Target: M10 family metallopeptidase C-terminal domain-containing protein, from Sphingomonas bacterium (the sequence may be one domain of it).

Target sequence: GAVFVNLTLGQGFGNAAEGDTFSSIENLVGTVFYDTFIGDENANRLDGARGNDTLTGAGGADTFVFDTGFAFNNIDTINDFTHGTDHIELASSIFTALGAGALSTDAFAVGAATTAAQHILYDSETGALSYDADGSGAGAAIQFATLQAHLTVTNADFLVA

Starting binder, a minibinder: DKELRLMGKGGMVFAFITDYDKKKVTIEFAPEDEENAKILPIEADVDNVDNMDDDATEKLLDKYLDEIDELAKKNGYKFNR

The two are predicted to dock like this:
């Protein structure tokens, strides 16, 4: 079943402590189900795990974590990604074509990959984020997330850890 | 800093709320396919919680299975442990 957590409103799981949202939960790790996570005004680390999850960071500099494998039923929607404030963390054990650390400029493209090095692809028209292990090679890109359409997205929004 | 980690088992969803500073874990649970179900809490007594990954979380759940089962029954929930 779907699991719901709203840190701003104190709804769903995590509602154990009365009255103090500033000492509230900062990090969320989901189930294999389709989870809905809404953060608060603090920096939150949101890991939907497996499942087509819906993630909203709200205020603060949030980190959206992708550390599970690829599947058609493992594509998270991030409702409020904010370029320059939020980050997307890609597990190096999953995104194996990428070097650890800040994502290289060469590894990112808007649209389809045109070089073998372009592994993280953002489709501005649909919001799709995809991983292409061989870039412009014959292998197909695999979508792992959906952001808002028509965002500014650059390599600086990503960290490989 | 607190972390909430979710786990499904036996028709239930379990949330493990770990306070790494205080080395304290609260376990919350409810039926997995029931919207607006009453969420039931259990306080876990742990000495040292360095990393509550999935393996550590499952071991902690196993330790409290009797209490979870009794609380679920008391509230009319079915838990297939």
């Amino acid at each position: 079943g779907a699991v719901f957590v709203n840190l701003t409103l104190g709804q769903g799981f995590g509602n154990a402590a009365e009255g103090d949202t500033f000492s509230s939960i900062e990090n969320l790790v989901g189930t294999v189900f389709y989870d809905t996570f809404i953060g608060d005004e603090n920096a939150n680390r949101l890991d939907g795990a497996r499942g087509n999850d819906t993630l909203t960071g709200a205020g603060g500099a949030d980190t959206f974590v992708f550390d599970t494998g690829f599947a058609f039923n493992n594509i998270d929607t991030i409702n409020d990604f904010t370029h320059g404030t939020d980050h997307i963390e890609l597990a190096s054990s999953i995104f194996t074509a990428l070097g650890a650390g800040a994502l290289s400029t060469d590894a990112f493209a808007v649209g389809a990959a045109t070089t073998a090095a372009q592994h993280i692809l953002y489709d501005s028209e649909t919001g799709a984020l995809s991983y292409d292990a061989d870039g412009s090679g014959a292998g197909a890109a695999i979508q792992f997330a959906t952001l808002q359409a028509h965002l500014t997205v650059t390599n600086a929004d990503f960290l490989v850890a | 800093d607190k972390e909430l980690r979710l786990m499904g088992k036996g028709g239930m969803v379990f949330a493990f709320i770990t306070d790494y500073d205080k080395k304290k874990v609260t376990i919350e649970f409810a039926p997995e396919d029931e919207e607006n179900a009453k969420i039931l809490p259990i306080e876990a007594d742990v000495d040292n919680v360095d990393n509550m990954d999935d393996d550590a979380t499952e071991k902690l759940l196993d330790k409290y299975l009797d209490e979870i089962d009794e609380l679920a029954k008391k509230n009319g929930y079915k838990f297939n442990r």

Every structure and every verdict on binding below is computed by structure prediction; none of it has been measured.

## Round 1: A15W + E28L

The template here is the starting design, and this pair of mutations is predicted to impair binding. A15 and E28 sit on neighbouring strands of the binder, strands 2 and 3, and in the template both rest against the target's F13. Tryptophan is far larger than alanine, and leucine swaps a charged side chain for a greasy one. With both in place, the model no longer settles on a trustworthy placement, so there are no new contacts to read. A likely reason is that the tryptophan is too bulky for the space beside F13, but the two changes aren't separated. The starting design remains the template.

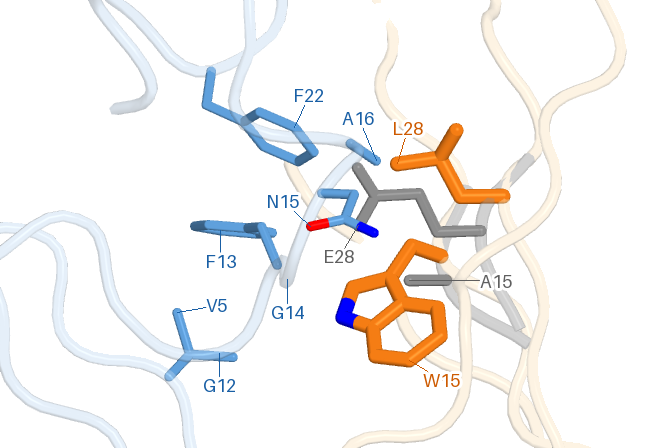
Close-up of A15W and E28L, with the old side chains in gray, the new ones in orange and the target's V5, G12, F13, G14, N15, A16 and F22 in blue. Only one of the repeated predictions is pictured each time, with dashes for its possible hydrogen bonds; the description keeps to bonds found in a majority of the models.

## Round 2: L4I + L6V

This double mutation underperforms the template in silico. Both leucines are on the binder's first strand, which pairs with the target strand running through N27 and V29. L4 packs against the target's V5, I25 and L28, while L6 covers V3, G30, T31 and F37. Isoleucine and valine are just as greasy, but they branch close to the backbone, and valine is also smaller. The prediction loses its confident pose, perhaps because the new shapes fill those pockets less well. Which of the two matters more can't be told from this round. The template is unchanged.

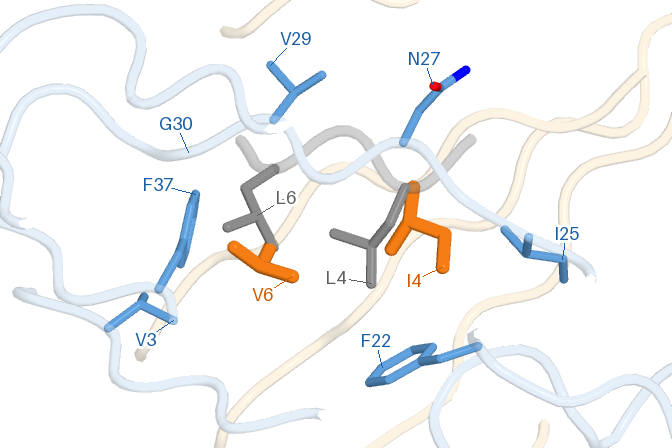
Close-up of L4I and L6V with the target's V3, F22, I25, N27, V29, G30 and F37.

## Round 3: L6H + A15F

Predicted binding is essentially unchanged with this pair. H6 keeps the strand pairing with V29 and still covers V3, G30, T31 and F37, while adding F33 and a hydrogen bond to the target's D35. F15 reaches well beyond the alanine's single neighbour, F13, to touch V3, V5, G12 and F22 too. Even so, the wider contact earns no predicted gain. One possible reason is that burying the more polar histidine among greasy residues costs about as much as the extra contacts return. The starting design stays as the template.

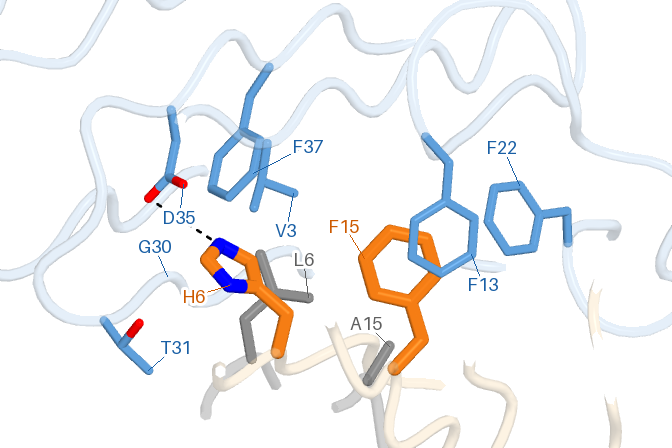
Close-up of L6H and A15F with the target's V3, F13, F22, G30, T31, D35 and F37.

## Round 4: L4F + R5F

Two phenylalanines side by side on strand 1 are predicted to be harmful. L4 points into the greasy patch formed by the target's V5, I25 and L28, whereas R5 lies along V29. The first change puts a bulky ring where a slimmer side chain fitted; the second removes a positive charge. No reliable arrangement of the complex comes out, so the contacts of the new rings are unknown. Size at position 4 is a plausible problem, though R5F may share the blame. The template carries over as it was.

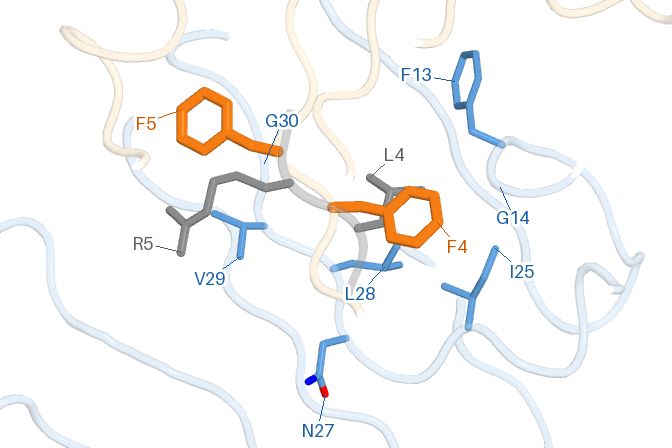
Close-up of L4F and R5F with the target's F13, G14, I25, N27, L28, V29 and G30.

## Round 5: E35P

This single mutation is predicted to be harmless. E35 is in a loop of the binder and has no lasting contact with the target, and neither does the proline that replaces it. Elsewhere, the binder's I17 and E28 both pick up contact with the target's T21, including a hydrogen bond from E28, but this brings no clear predicted benefit. The simplest reading is that position 35 lies too far from the target to matter much. The template does not change.

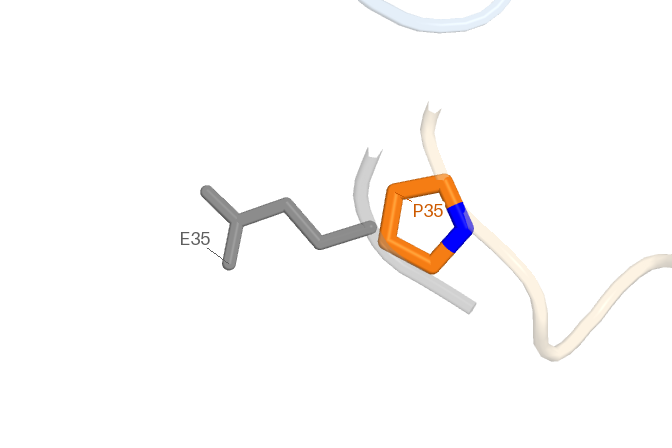
Close-up of E35P, where no target residue is close enough to be drawn.

## Round 6: L71K

The modelled interaction is neither stronger nor weaker after this mutation. L71 is on the binder's helix, away from the target, and K71 makes no steady contact either. Trading a greasy side chain for a positively charged one is a large chemical change, so the flat result suggests that this part of the helix has little direct say in binding. The starting design is still the template.

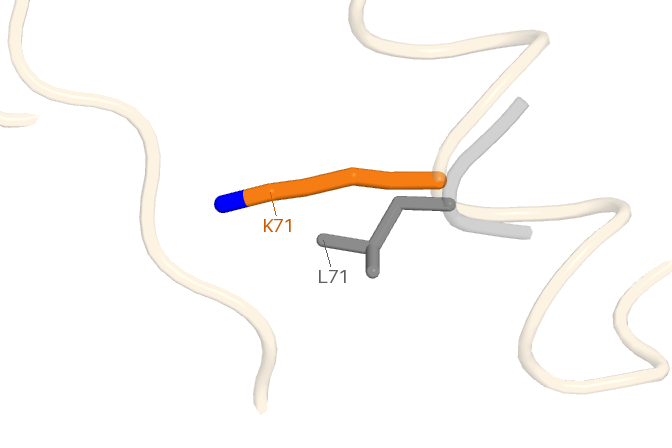
Close-up of L71K, where no target residue is close enough to be drawn.

## Round 7: K2H + E32Q

Predicted binding is reduced by this pair. In the template, K2 pairs along the backbone with the target's E26 and N27, while its side chain packs on S24 and I25 and hydrogen-bonds to the backbone of S23. E32, in a loop, leans on F33. Histidine is shorter than lysine and mostly uncharged at neutral pH; glutamine keeps glutamate's size but drops its charge. The modelled complex becomes uncertain. Losing lysine's positive charge near the acidic E26 may contribute, but E32Q can't be ruled out. The template holds.

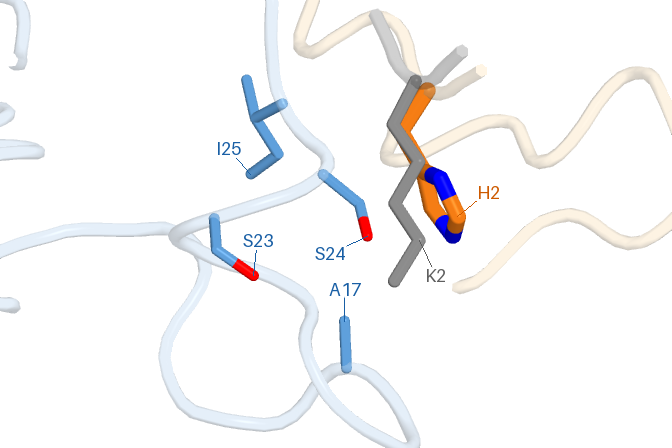
Close-up of K2H with the target's A17, S23, S24 and I25.

## Round 8: L4V

On its own, this mutation is predicted to impair binding. It tests position 4 without a partner: L4 fills the patch made by the target's V5, I25 and L28, and valine is a shorter version of the same greasy chemistry. The model can't place the variant with confidence. Because nothing else changes, the drop belongs to this position, and the likely cause is that valine is too short to fill the patch. The starting design is kept as the template.

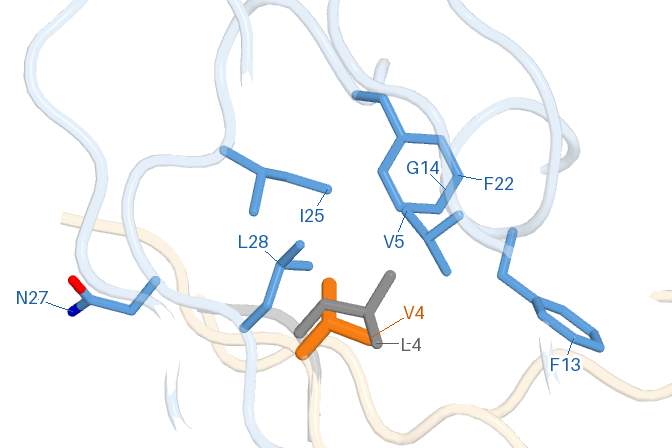
Close-up of L4V with the target's V5, F13, G14, F22, I25, N27 and L28.

## Round 9: I17V

Here the same kind of trimming, on strand 2, leaves predicted binding about where it was. I17 packs on the target's I25; V17 moves its contact to T21 and F22 instead, and the binder's E28 gains a hydrogen bond to T21. Valine is only slightly smaller than isoleucine and equally greasy, so it probably finds adequate neighbours at this spot. The template remains the starting design.

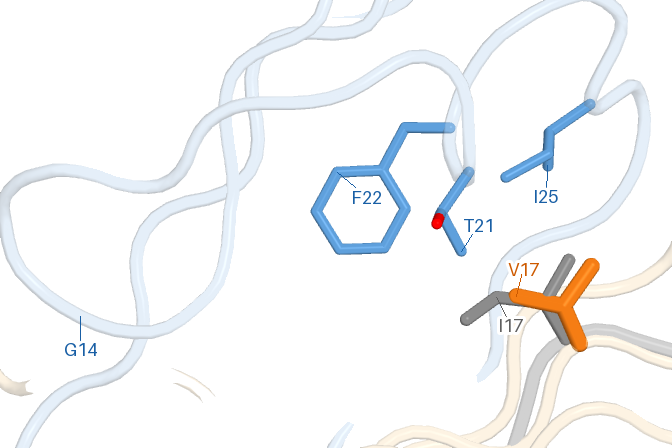
Close-up of I17V with the target's G14, T21, F22 and I25.

## Round 10: D33T

This loop mutation is predicted to be harmless, although it removes a visible contact. D33's side chain hydrogen-bonds to the backbone of the target's G1. T33 is smaller and uncharged, and it has only a marginal brush with N15. The lost hydrogen bond therefore seems to be worth little in the prediction, perhaps because it sits at the edge of the interface. The template is not replaced.

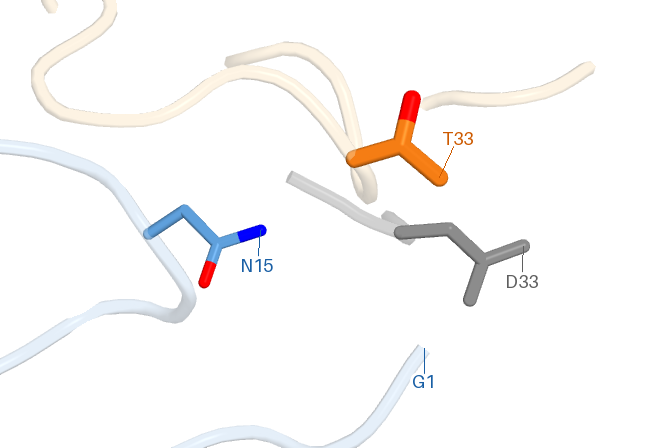
Close-up of D33T with the target's G1 and N15.

## Round 11: V13I + E32R

This pair outperforms the template in silico. V13, on strand 2, packs on the target's V3 and F13; I13 keeps both and adds F33. At position 32 the charge flips from negative to positive, yet the residue still leans on F33. The binder's L6 gives up its contact with V3. The longer greasy side chain at 13 is a reasonable candidate for the gain, but the two changes arrive together, so the credit stays shared. The design with I13 and R32 becomes the new template.

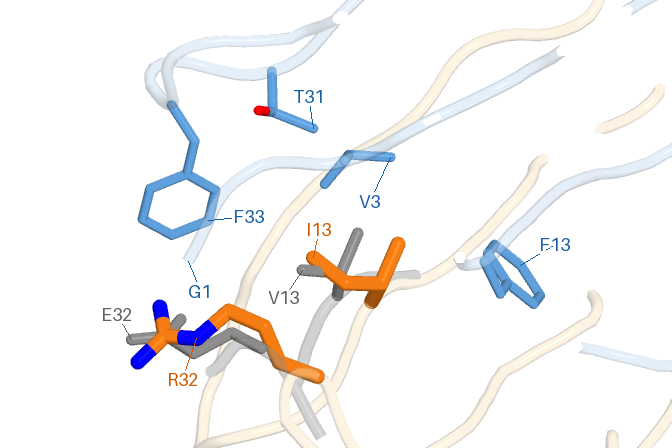
Close-up of V13I and E32R with the target's G1, V3, F13, T31 and F33.

## Round 12: L4M + T57S

The modelled interaction gets stronger with this pair. M4 holds on to V5, I25 and L28 and to the strand pairing with N27 and V29, while exchanging contact with F22 for contact with F13. T57 is on the helix and touches nothing on the target, before or after becoming serine. Nearby, the binder's K2 forms a salt bridge with D20. Methionine is long, flexible and unbranched, which may suit this patch, though the round doesn't isolate it from T57S. Both mutations enter the template.

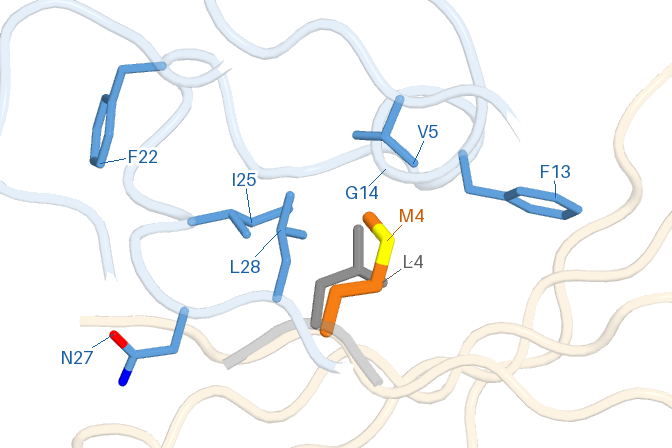
Close-up of L4M with the target's V5, F13, G14, F22, I25, N27 and L28.

## Round 13: R5N

This single mutation is predicted to be strongly harmful. R5 lies on strand 1 between the two greasy positions 4 and 6, and its long side chain packs on the target's V29. Asparagine is polar but much shorter, and it carries no charge. The pose falls apart as a confident prediction. Losing arginine's reach, its charge or both would fit the result. The template keeps R5.

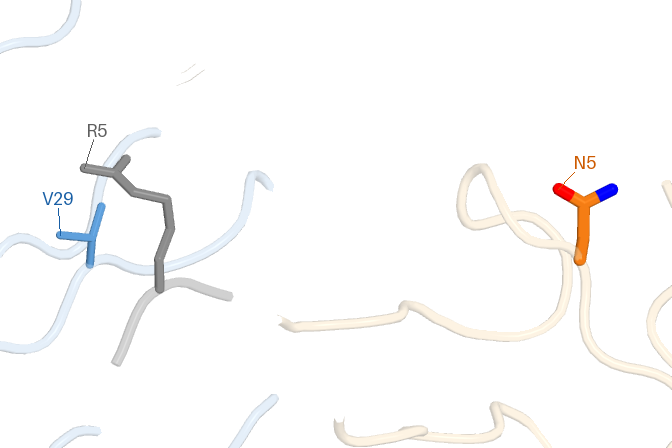
Close-up of R5N, with the variant laid onto the earlier design's pose, and the target's V29.

## Round 14: E3F

Predicted binding drops by a wide margin with this mutation. Locally that looks odd: E3 packs on the target's N27, and F3 keeps that contact and adds V29. The losses are elsewhere, where M4 lets go of L28, I17 lets go of I25, and E28 no longer hydrogen-bonds to the backbone of A17. The contacts at position 3 don't explain the fall; a bulky aromatic ring may be disturbing its surroundings. E3 stays in the template.

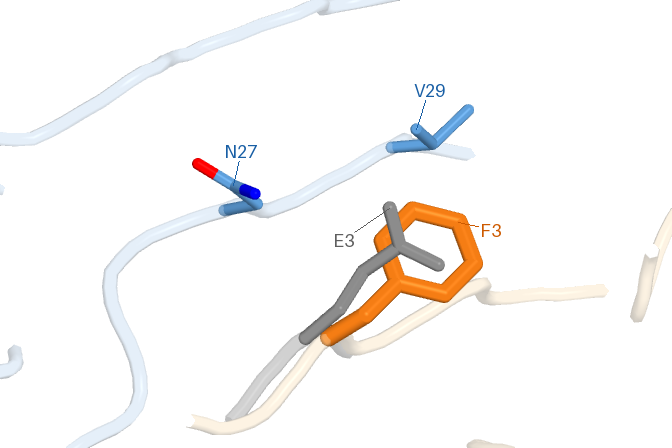
Close-up of E3F with the target's N27 and V29.

## Round 15: L6Y + R32I

Together these mutations are predicted to be badly harmful. In the current template, L6 packs on the target's F13, G30 and F37 and pairs with V29, while R32 leans on F33. Tyrosine brings a larger ring with a polar tip, and isoleucine strips the charge from the loop. The predicted complex is no longer dependable. Tyrosine may be too big for leucine's place, but R32I could also contribute. Neither is carried forward.

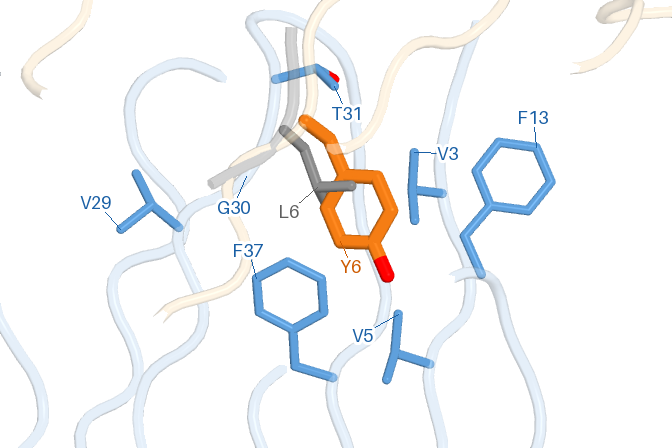
Close-up of L6Y with the target's V3, V5, F13, V29, G30, T31 and F37.

## Round 16: G8V

This mutation is predicted to improve binding, and it acts alone. G8, towards the end of strand 1, has no side chain and only grazes the target's T31 and F33. V8 packs properly on F33. Around it, M4 shifts from V5 and F13 to F22, E28 gains a hydrogen bond to T21, and K2 loses its salt bridge with D20. The likely benefit is a greasy side chain where there was none, facing an aromatic one. V8 joins the template.

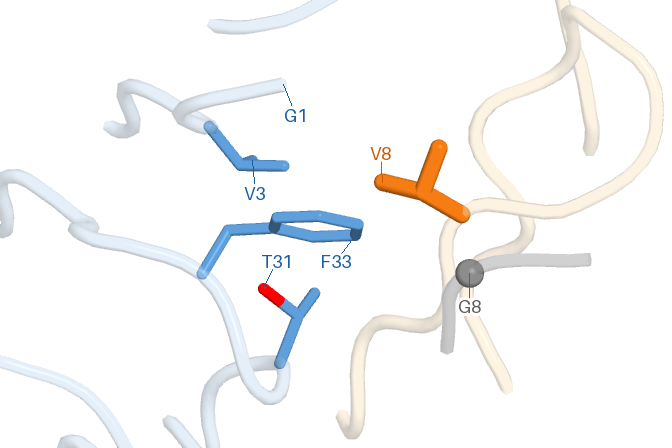
Close-up of G8V with the target's G1, V3, T31 and F33.

## Round 17: K2F + K38R

This pair underperforms the template heavily in silico. F2 retains contact with S24 and I25, keeps its backbone pairing with E26 and N27, and even adds F22. K38, in a loop, touches nothing, and nor does R38. So more contact at position 2 accompanies a much poorer prediction. The loss of lysine's positive charge close to E26 is one possible reason, but the contacts alone don't settle it. The template keeps both lysines.

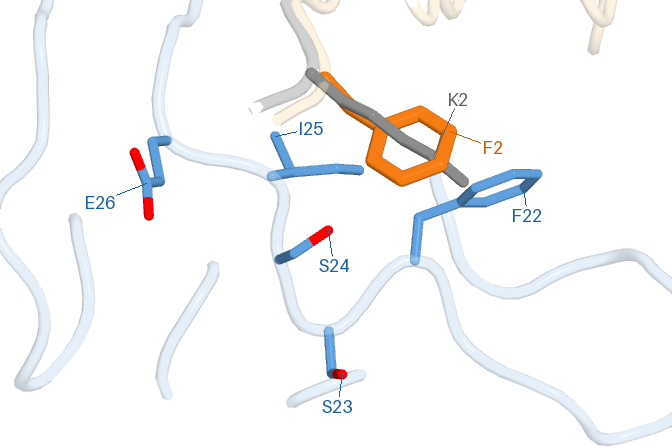
Close-up of K2F with the target's F22, S23, S24, I25 and E26.

## Round 18: R32E

Changing this loop residue back to glutamate is predicted to be helpful. R32 rests against the target's G1, whereas the side chain of E32 hydrogen-bonds to G1's backbone. The binder's I17 also gains contact with T21. Since this is a single change, the improvement belongs to it, and the new polar contact is a plausible source. E32 goes into the template.

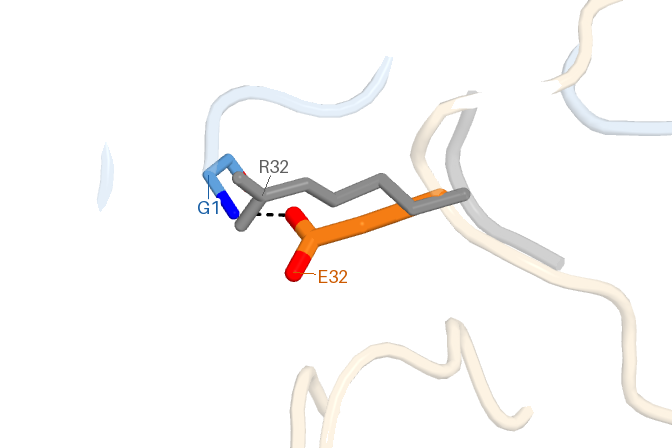
Close-up of R32E with the target's G1.

## The final design

The design from round 18 is the best overall, and its predicted binding is far better than the starting design's. It differs from the start by L4M, G8V, V13I and T57S; position 32 is back to its original glutamate.

Final binder: DKEMRLMVKGGMIFAFITDYDKKKVTIEFAPEDEENAKILPIEADVDNVDNMDDDASEKLLDKYLDEIDELAKKNGYKFNR

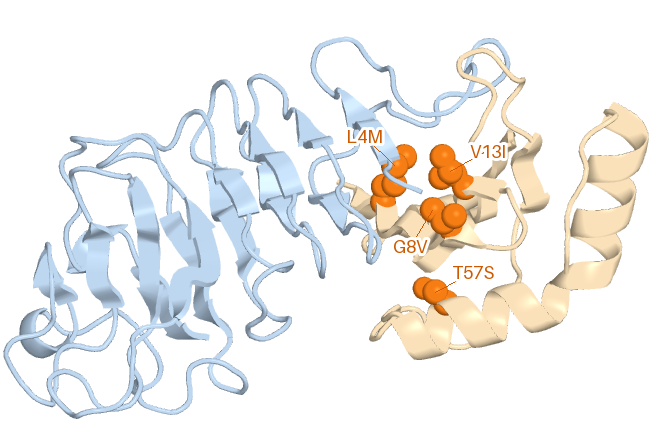
The whole final complex, with the target in pale blue, the binder in pale orange and the side chains that differ from the start as orange spheres.

## What this target wants from a binder

The predictions favor a first strand that pairs with the target around E26, N27 and V29 and alternates its side chains. Positions 4 and 6 face greasy patches and call for slim, flexible, greasy residues. At 4, leucine works and methionine looks better, while valine alone is harmful; isoleucine and phenylalanine also fail, but only in pairs. At 6, leucine is the safe choice. Histidine is tolerated alongside A15F, while valine and tyrosine appear only in losing pairs.

Between them, the predictions favor keeping the charged residues K2, E3 and R5. E3F and R5N are each strongly harmful alone, and both replacements for K2 lose, though each had a partner. Extra contact is no guarantee here: phenylalanine at 2 or 3 touches more of the target and still fares far worse.

Next to F33, valine at 8 is a clear predicted gain over glycine. Isoleucine at 13, against V3 and F13, is promising but was never tested apart from E32R. At 32, the later direct swap favors glutamate over arginine. Beside F13, alanine at 15 is a sound default: phenylalanine is tolerated in one pair, and tryptophan sits in a losing one. Position 17 accepts either isoleucine or valine.

Positions 33, 35 and 71 tolerate the single changes tried, so they offer room to adjust other properties. What to avoid, on these predictions, is bulky rings along the first strand, short or beta-branched residues at position 4, and giving up the strand's charges for a little more greasy contact.